Designing a nanobody against a ferredoxin

The target is a ferredoxin from Paucihalobacter ruber, possibly just one domain of it. Ferredoxins typically carry electrons.

Target sequence: MLTTNKVDHLNFSRVPSYQLSIWNRDQQEWSSPMQRCPSNVYILDHLEDQGYDFPYSCRCGADSTDAMKLRGGRVDQSDQTFLNDTQLAMGFFLPSVSYPLEDIVADSHMEEFLY

Starting nanobody: EVQLVESGGGLVQPGGSLRLSCAASGRTSSIGSMAWFRQAPGQEREFVAGIFLEVNVTLYADSVRGRFTNSRDNSKNTLYLQMNSLRAEDTAVYYCAAISPDQTFPYSPNPSESYWGQGTLVTVSS

Predicted complex (target, then binder):
């Protein structure tokens, strides 16, 4: 454990980061970035920064075009406004407004399964 | 049809360590994830730790994070649970589960889509 403010002061990126493992349902392959996603970066933004393309529309949490479904792990999607409580409980999330809270395993292209 | 056999349970003092094993056999190609659950007397079965096999992602319950470690031997289809810094509240029967690829990594897996072992007893007593 680092014990001094000197180290913390010099390391501005010292937030937890987590592995994203996304099964791309369209391409039938894993889209799993080598770099972990920081807990303060939206999942969709990180995926795009790492060279992966996924569907989106407004990126504001008010539509479901980017919807994915967790197989495991947790996200903070307090900024989303489209998914209802039942959909949230089933593991659906909007990566354009979701931060990782731990390593996640998820399926992309899940909009058609919301209804 | 998947068969799971747990082993490695026993009596240990608080602060001690144990290593549990879960050997899988049968149609193991149909397994997407494997997990450990535990059940203390009078309590519901609870998730402890699990692993998504294809991507090698391990998840832990908050109560065991930092103390327990999952690992596996791919050549033997065996899941291990290394349990360190054991406490009295870790006393339970520990069950191994094999879960289909399509399920959310569940705290309460659907019994019709999962296979379970017979359990191994861990007792932590001072």
């Amino acid at each position: 454990m680092l014990t001094t403010n000197k180290v913390d002061h010099l390391n501005f990126s010292r937030v937890p980061s987590y592995q994203l493992s996304i099964w791309n349902r369209d391409q039938q392959e894993w889209s799993s970035p080598m770099q972990r996603c920081p807990s303060n970066v939206y999942i969709l933004d990180h995926l795009e920064d790492q060279g992966y393309d996924f569907p989106y529309s407004c990126r504001c949490g008010a539509d479901s075009t980017d919807a994915m479904k967790l197989r495991g792990g947790r996200v903070d999607q307090s900024d989303q406004t489209f998914l209802n409580d039942t959909q949230l409980a089933m593991g659906f999330f909007l990566p354009s407004v979701s931060y990782p809270l731990e390593d996640i395993v998820a399926d992309s292209h899940m909009e058609e399964f919301l209804y | 049809e998947v068969q799971l056999v747990e082993s490695g349970g026993g009596l240990v003092q608080p602060g001690g360590s144990l290593r549990l094993s879960c050997a899988a056999s049968g149609r193991t190609s149909s397994i997407g994830s494997m997990a450990w659950f535990r059940q203390a007397p009078g309590q519901e079965r609870e998730f402890v730790a699990g692993i998504f096999l294809e991507v090698n992602v391990t998840l832990y319950a908050d109560s065991v994070r930092g103390r327990f470690t999952n690992s596996r031997d791919n050549s033997k289809n065996t899941l291990y649970l290394q349990m360190n810094s054991l406490r009295a509240e870790d006393t339970a029967v520990y069950y191994c589960a094999a879960i289909s690829p399509d399920q959310t990594f569940p705290y309460s897996p659907n019994p019709s889509e999962s296979y379970w072992g017979q359990g191994t007893l861990v007792t932590v007593s001072s």

The site spans the target's strand residues Ser21, Trp30, Lys69 to Gly72, Val105 and Asp107, neighbouring loops, and the helical Ala89 and Met90. Numbering runs sequentially along each chain and follows no antibody scheme. All structures and outcomes here are computed from models of the interface, and none is measured. Each variant is compared with the baseline, the best design so far.

Q: The binder's Phe52, in CDR2, lies against the target's Arg71, Gly72 and Val105, while Phe105, in CDR3, rests on that same arginine. What does F52S/F105V do?

A: Predicted affinity is much lower, and no reliable pose emerges. Losing both rings probably leaves too little surface to cover the target's Arg71.

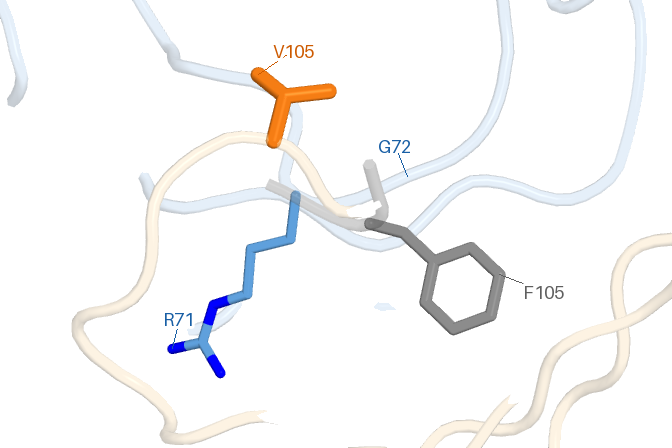
F105V near the target's Arg71 and Gly72, laid onto the earlier pose, with the old side chain gray, the new one orange and target residues blue. Here and below, any dashes link polar atoms that lie close in one sampled model; only those that persist from model to model count as bonds in the text.

Q: The binder's Leu59, in CDR2, covers the target's Gly72, Gly73 and Asp103. Thr104, in CDR3, only grazes the target's Lys69 to Arg71. How does L59R/T104E fare?

A: It comes out far behind in the prediction. Arg59 forms a salt bridge with the target's Glu102 but keeps only Gly72 of the old contacts, and Glu104 finds no stable partner. An exposed charge pair may be poor compensation for lost packing.

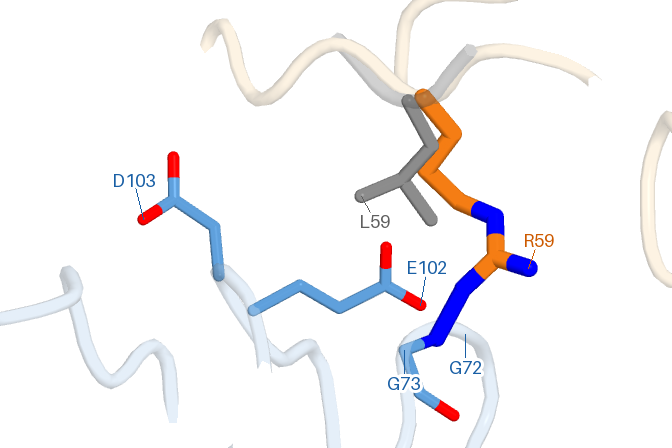
L59R beside the target's Gly72, Gly73, Glu102 and Asp103.

Q: The binder's Ser30, in CDR1, makes no lasting contact, and Phe105 leans on the target's Arg71. What follows from S30G/F105R?

A: The pair is predicted to be advantageous and becomes the baseline. Gly30 also stays clear of the target, while Arg105 lies along the target's Lys69 and Met90 and hydrogen bonds to the Leu70 backbone. That longer reach plausibly helps, although neither swap is tested alone.

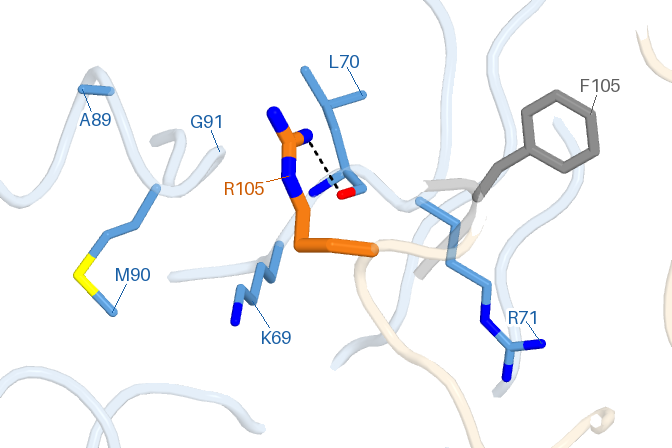
F105R near the target's Lys69, Leu70, Arg71 and Met90, with the old binder laid onto the new pose.

Q: The binder's Phe52 sits over the target's Arg71, Gly72 and Val105, and Glu54, also in CDR2, both touches and hydrogen bonds to the target's Trp30. What about F52Y/E54I?

A: The prediction is strongly deleterious, with no dependable placement of the binder. Isoleucine cannot accept a hydrogen bond from the tryptophan, and tyrosine's hydroxyl may crowd a close fit.

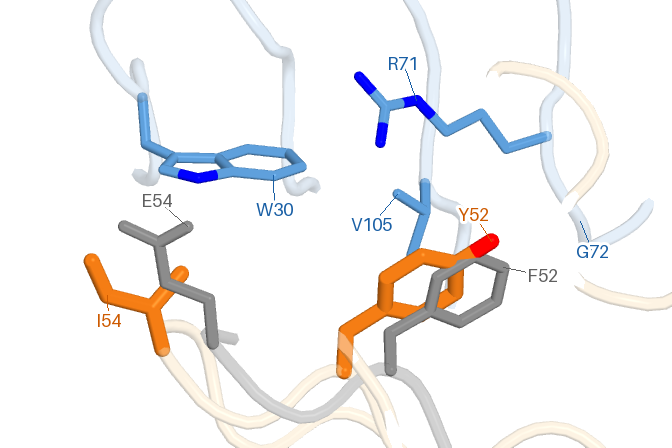
F52Y/E54I with the target's Trp30, Arg71, Gly72 and Val105.

Q: With the binder's Glu54 bonded to the target's Trp30, and Thr104 brushing the target's Lys69 to Arg71 and Asp107, what does E54R/T104E bring?

A: It is expected to reduce affinity sharply. Arg54 scarcely reaches the target's Trp30, and Glu104 only skims its Arg71. The binder's Arg105 and Tyr107 gain contact with that arginine, but Leu59 leaves the target's Gly73. The missing tryptophan hydrogen bond is a likely cost, since an arginine side chain is a donor and cannot replace an acceptor.

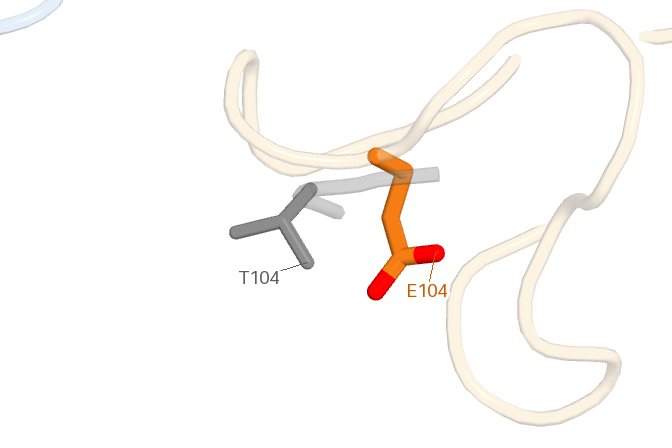
T104E, with the old binder laid onto the new pose and no target residue near enough to draw.

Q: Next to the binder's Glu54 and its bond to the target's Trp30, Val55 nestles against that tryptophan and the target's Ser21. How does E54R/V55L compare?

A: Predicted affinity falls far below the baseline. Leu55 keeps both contacts, reaches the target's Val105 and makes a backbone hydrogen bond to its Gln19, but Arg54 hardly meets the tryptophan. The added contacts apparently cannot offset that loss.

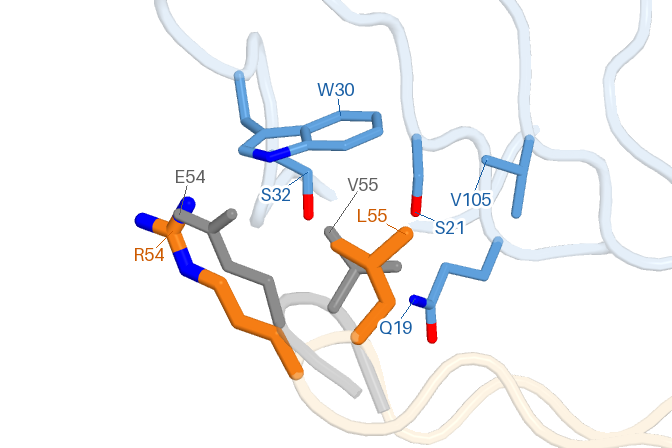
E54R/V55L among the target's Gln19, Ser21, Trp30 and Val105.

Q: In CDR3, Thr104 lightly touches the target's Lys69 to Arg71 and Asp107, and Pro106 presses on the target's Arg71. What is the effect of T104S/P106H?

A: This variant comes out behind in the prediction. Ser104 has only faint contact with the target's Lys69 and Asp107, and His106 with its Arg71. Weaker nonpolar packing along the arginine may be responsible.

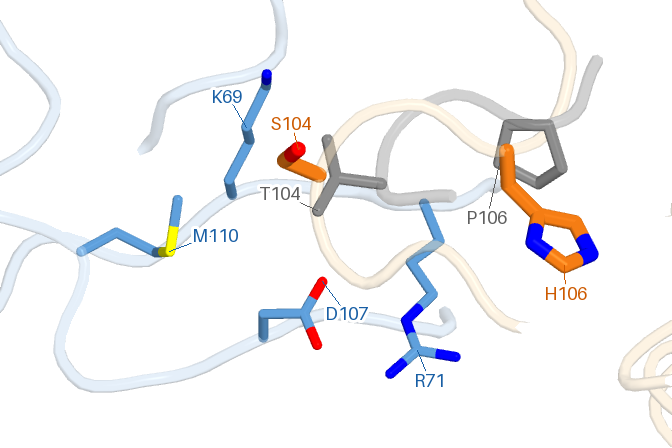
T104S/P106H near the target's Lys69, Arg71 and Asp107.

Q: The binder's Glu54 hydrogen bonds to the target's Trp30, and in this baseline Leu59 spans the target's Gly72, Gly73, Glu102 and Asp103. Where does E54R/L59M land?

A: Predicted affinity is lower. Arg54 lies against the tryptophan without a hydrogen bond, while Met59 retains both glycines and trades the acidic residues for the target's Ile104. The drop is milder than with the earlier Arg54 variants, perhaps because the tryptophan and glycines all stay covered.

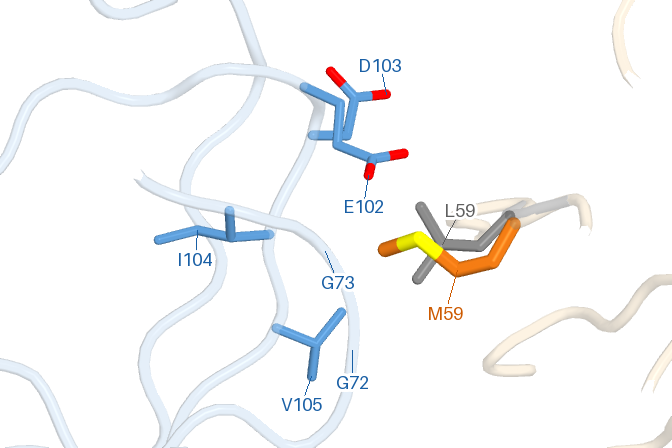
L59M beside the target's Gly72, Gly73 and Glu102 to Val105.

Q: Two CDR3 prolines meet the target's Arg71, Pro101 through a backbone hydrogen bond and Pro106 through packing. What happens with P101D/P106Q?

A: The change is predicted to be damaging. Despite its opposite charge, Asp101 makes only glancing contact with the arginine, and Gln106 merely brushes the target's Lys69 and Met90. Removing both prolines may loosen the loop that holds Arg71.

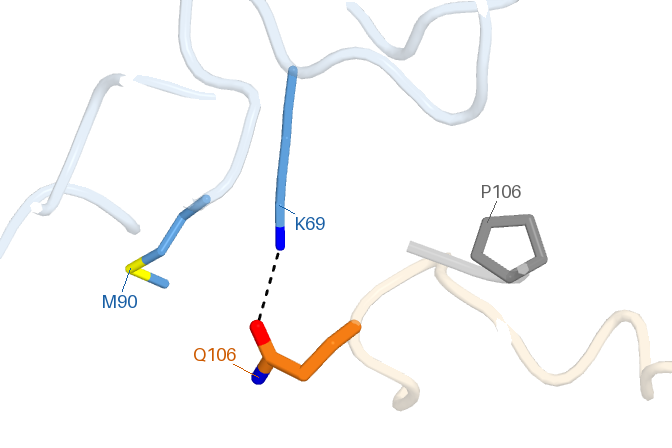
P106Q near the target's Lys69 and Met90, with the old binder laid onto the new pose.

Q: The binder's Glu54 engages the target's Trp30, and Leu59 overlies the target's Gly72, Gly73, Glu102 and Asp103. How does E54S/L59Y do?

A: It finishes far behind in the prediction, without a trustworthy pose. Serine is probably too short to reach the tryptophan, and tyrosine may be too bulky over the glycines.

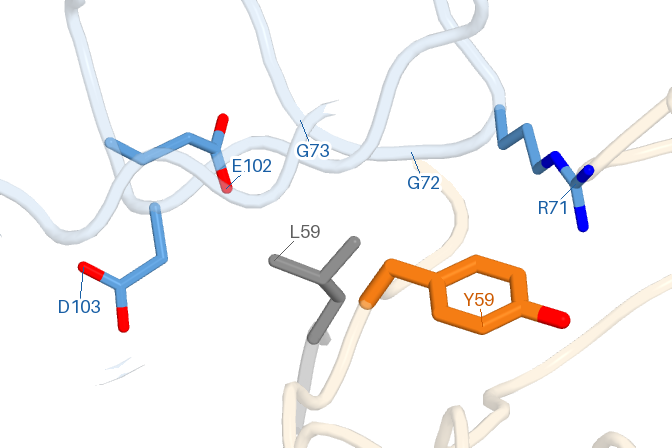
L59Y with the target's Arg71 to Gly73, Glu102 and Asp103.

Q: The binder's Val57, in CDR2, touches the target's Val105. The binder's Arg105 contacts the target's Lys69 and Met90 and bonds to the Leu70 backbone. What comes of V57D/R105F?

A: It is expected to reduce affinity greatly, and the model settles on no convincing complex. The starting binder docks with Phe105, so suspicion falls on Asp57, which would put a charge against a hydrophobic valine.

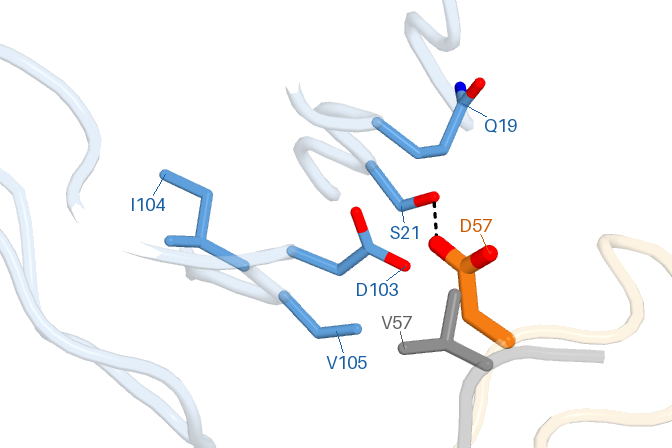
V57D near the target's Gln19, Ser21 and Asp103 to Val105.

Q: The binder's Val55 rests on the target's Ser21 and Trp30, and Val57 on the target's Val105. What does V55N/V57T change?

A: Predicted affinity drops steeply, and the pose becomes uncertain. Both swaps roughly preserve size while adding polarity, which suggests that this patch prefers nonpolar partners.

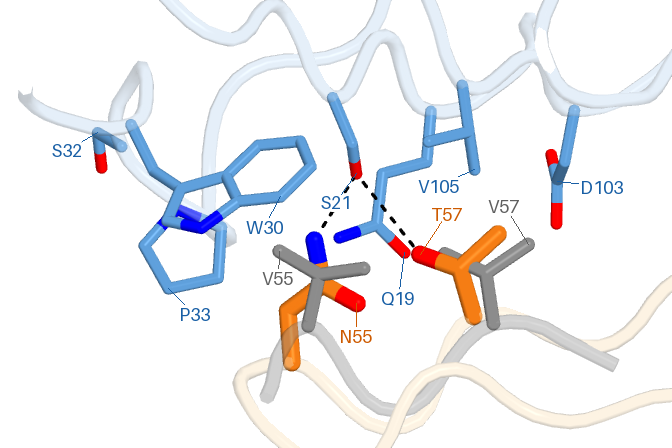
V55N/V57T with the target's Ser21, Trp30 and Val105.

Q: The binder's Glu54 bonds to the target's Trp30, while Leu59 reaches across the target's two glycines to Glu102 and Asp103. What is the result of E54N/L59V?

A: The pair is predicted to be severely damaging. Asn54 touches the tryptophan without hydrogen bonding, and Val59 contacts only the target's Gly72. Both side chains seem too short.

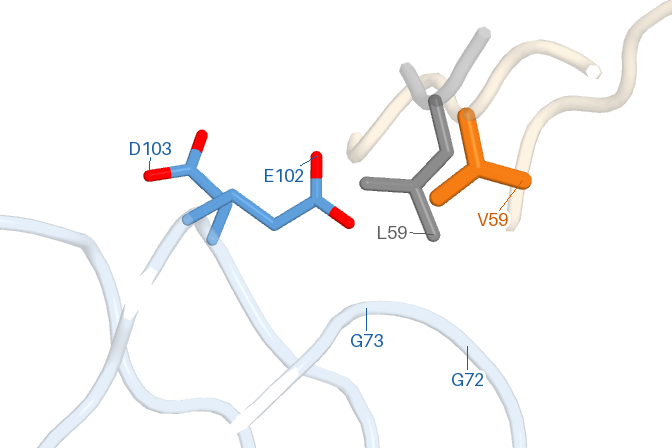
L59V beside the target's Gly72, Gly73, Glu102 and Asp103.

Q: The binder's Arg105 meets the target's Lys69, Met90 and Leu70 backbone, and Pro106 sits on the target's Arg71. How does R105F/P106I turn out?

A: It is expected to enhance affinity substantially and becomes the baseline. Phe105 fits against the target's Leu70, Arg71, Met90 and Gly91. Ile106 keeps the packing on Arg71 and adds a hydrogen bond between their backbones. The binder's Tyr107 now covers the target's Gly72 and bonds to the Gly73 backbone.

Unlike proline, isoleucine has a backbone NH to donate, which may draw the loop closer and seat the ring more fully. His106 and Gln106 also offer an NH, so nonpolar bulk or the neighbouring phenylalanine probably matters too.

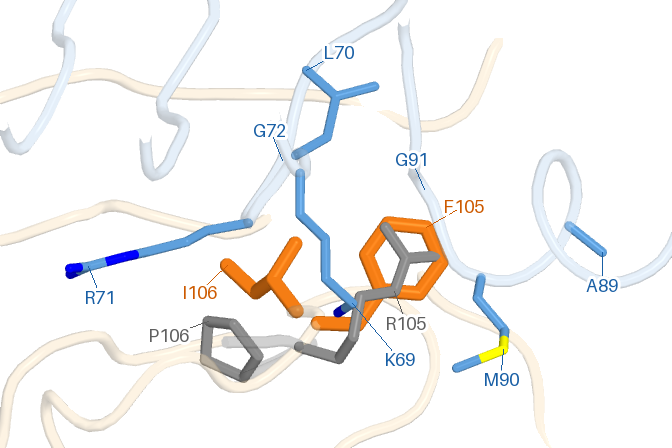
R105F/P106I against the target's Leu70, Arg71, Met90 and Gly91.

Q: The binder's Val55 now makes a backbone hydrogen bond to the target's Gln19 besides touching Ser21 and Trp30. Phe105 contacts the target's Leu70, Arg71, Met90 and Gly91. What does V55N/F105V do?

A: Predicted affinity is far lower, with no credible pose. Asparagine probably suits the tryptophan patch poorly, and valine may leave the ring's space unfilled, though their effects cannot be separated.

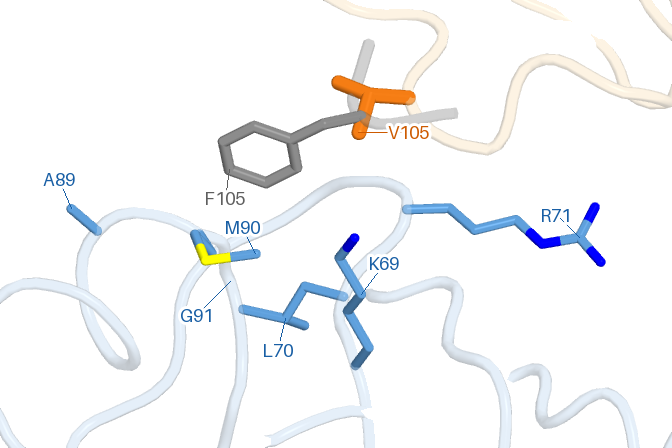
F105V near the target's Leu70, Arg71, Met90 and Gly91.

The best design overall is the R105F/P106I variant. It differs from the start only by S30G/P106I, has a confidently modelled interface and comes out far ahead of the start in the prediction.

Final nanobody: EVQLVESGGGLVQPGGSLRLSCAASGRTSGIGSMAWFRQAPGQEREFVAGIFLEVNVTLYADSVRGRFTNSRDNSKNTLYLQMNSLRAEDTAVYYCAAISPDQTFIYSPNPSESYWGQGTLVTVSS

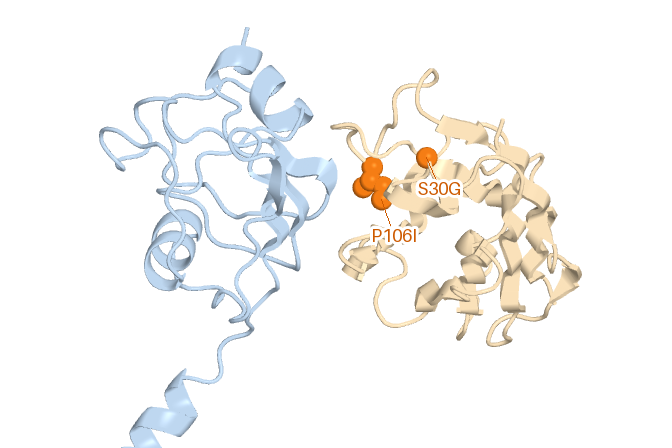
The whole final complex, with the target pale blue, the binder pale orange and side chains that differ from the start as orange spheres.

Against this target, the predictions favor a binder that encloses the target's Arg71 and pairs with the backbone around it. In CDR3, that means Pro101, a large side chain at 105 reaching the target's Met90, and a nonpolar residue with a free backbone NH at 106. Phe105 with Ile106 does best, supported by Tyr107 at the target's glycines.

In CDR2, they favor Phe52 over the target's Arg71, Glu54 as an acceptor for its Trp30, small hydrophobic residues at 55 and 57, and leucine at 59 across the glycines. They disfavor shrinking the aromatic residues, making those valines polar, replacing Glu54, or adding charges simply to complement nearby ones. Because every swap is tested in a pair, these preferences for individual positions remain inferences.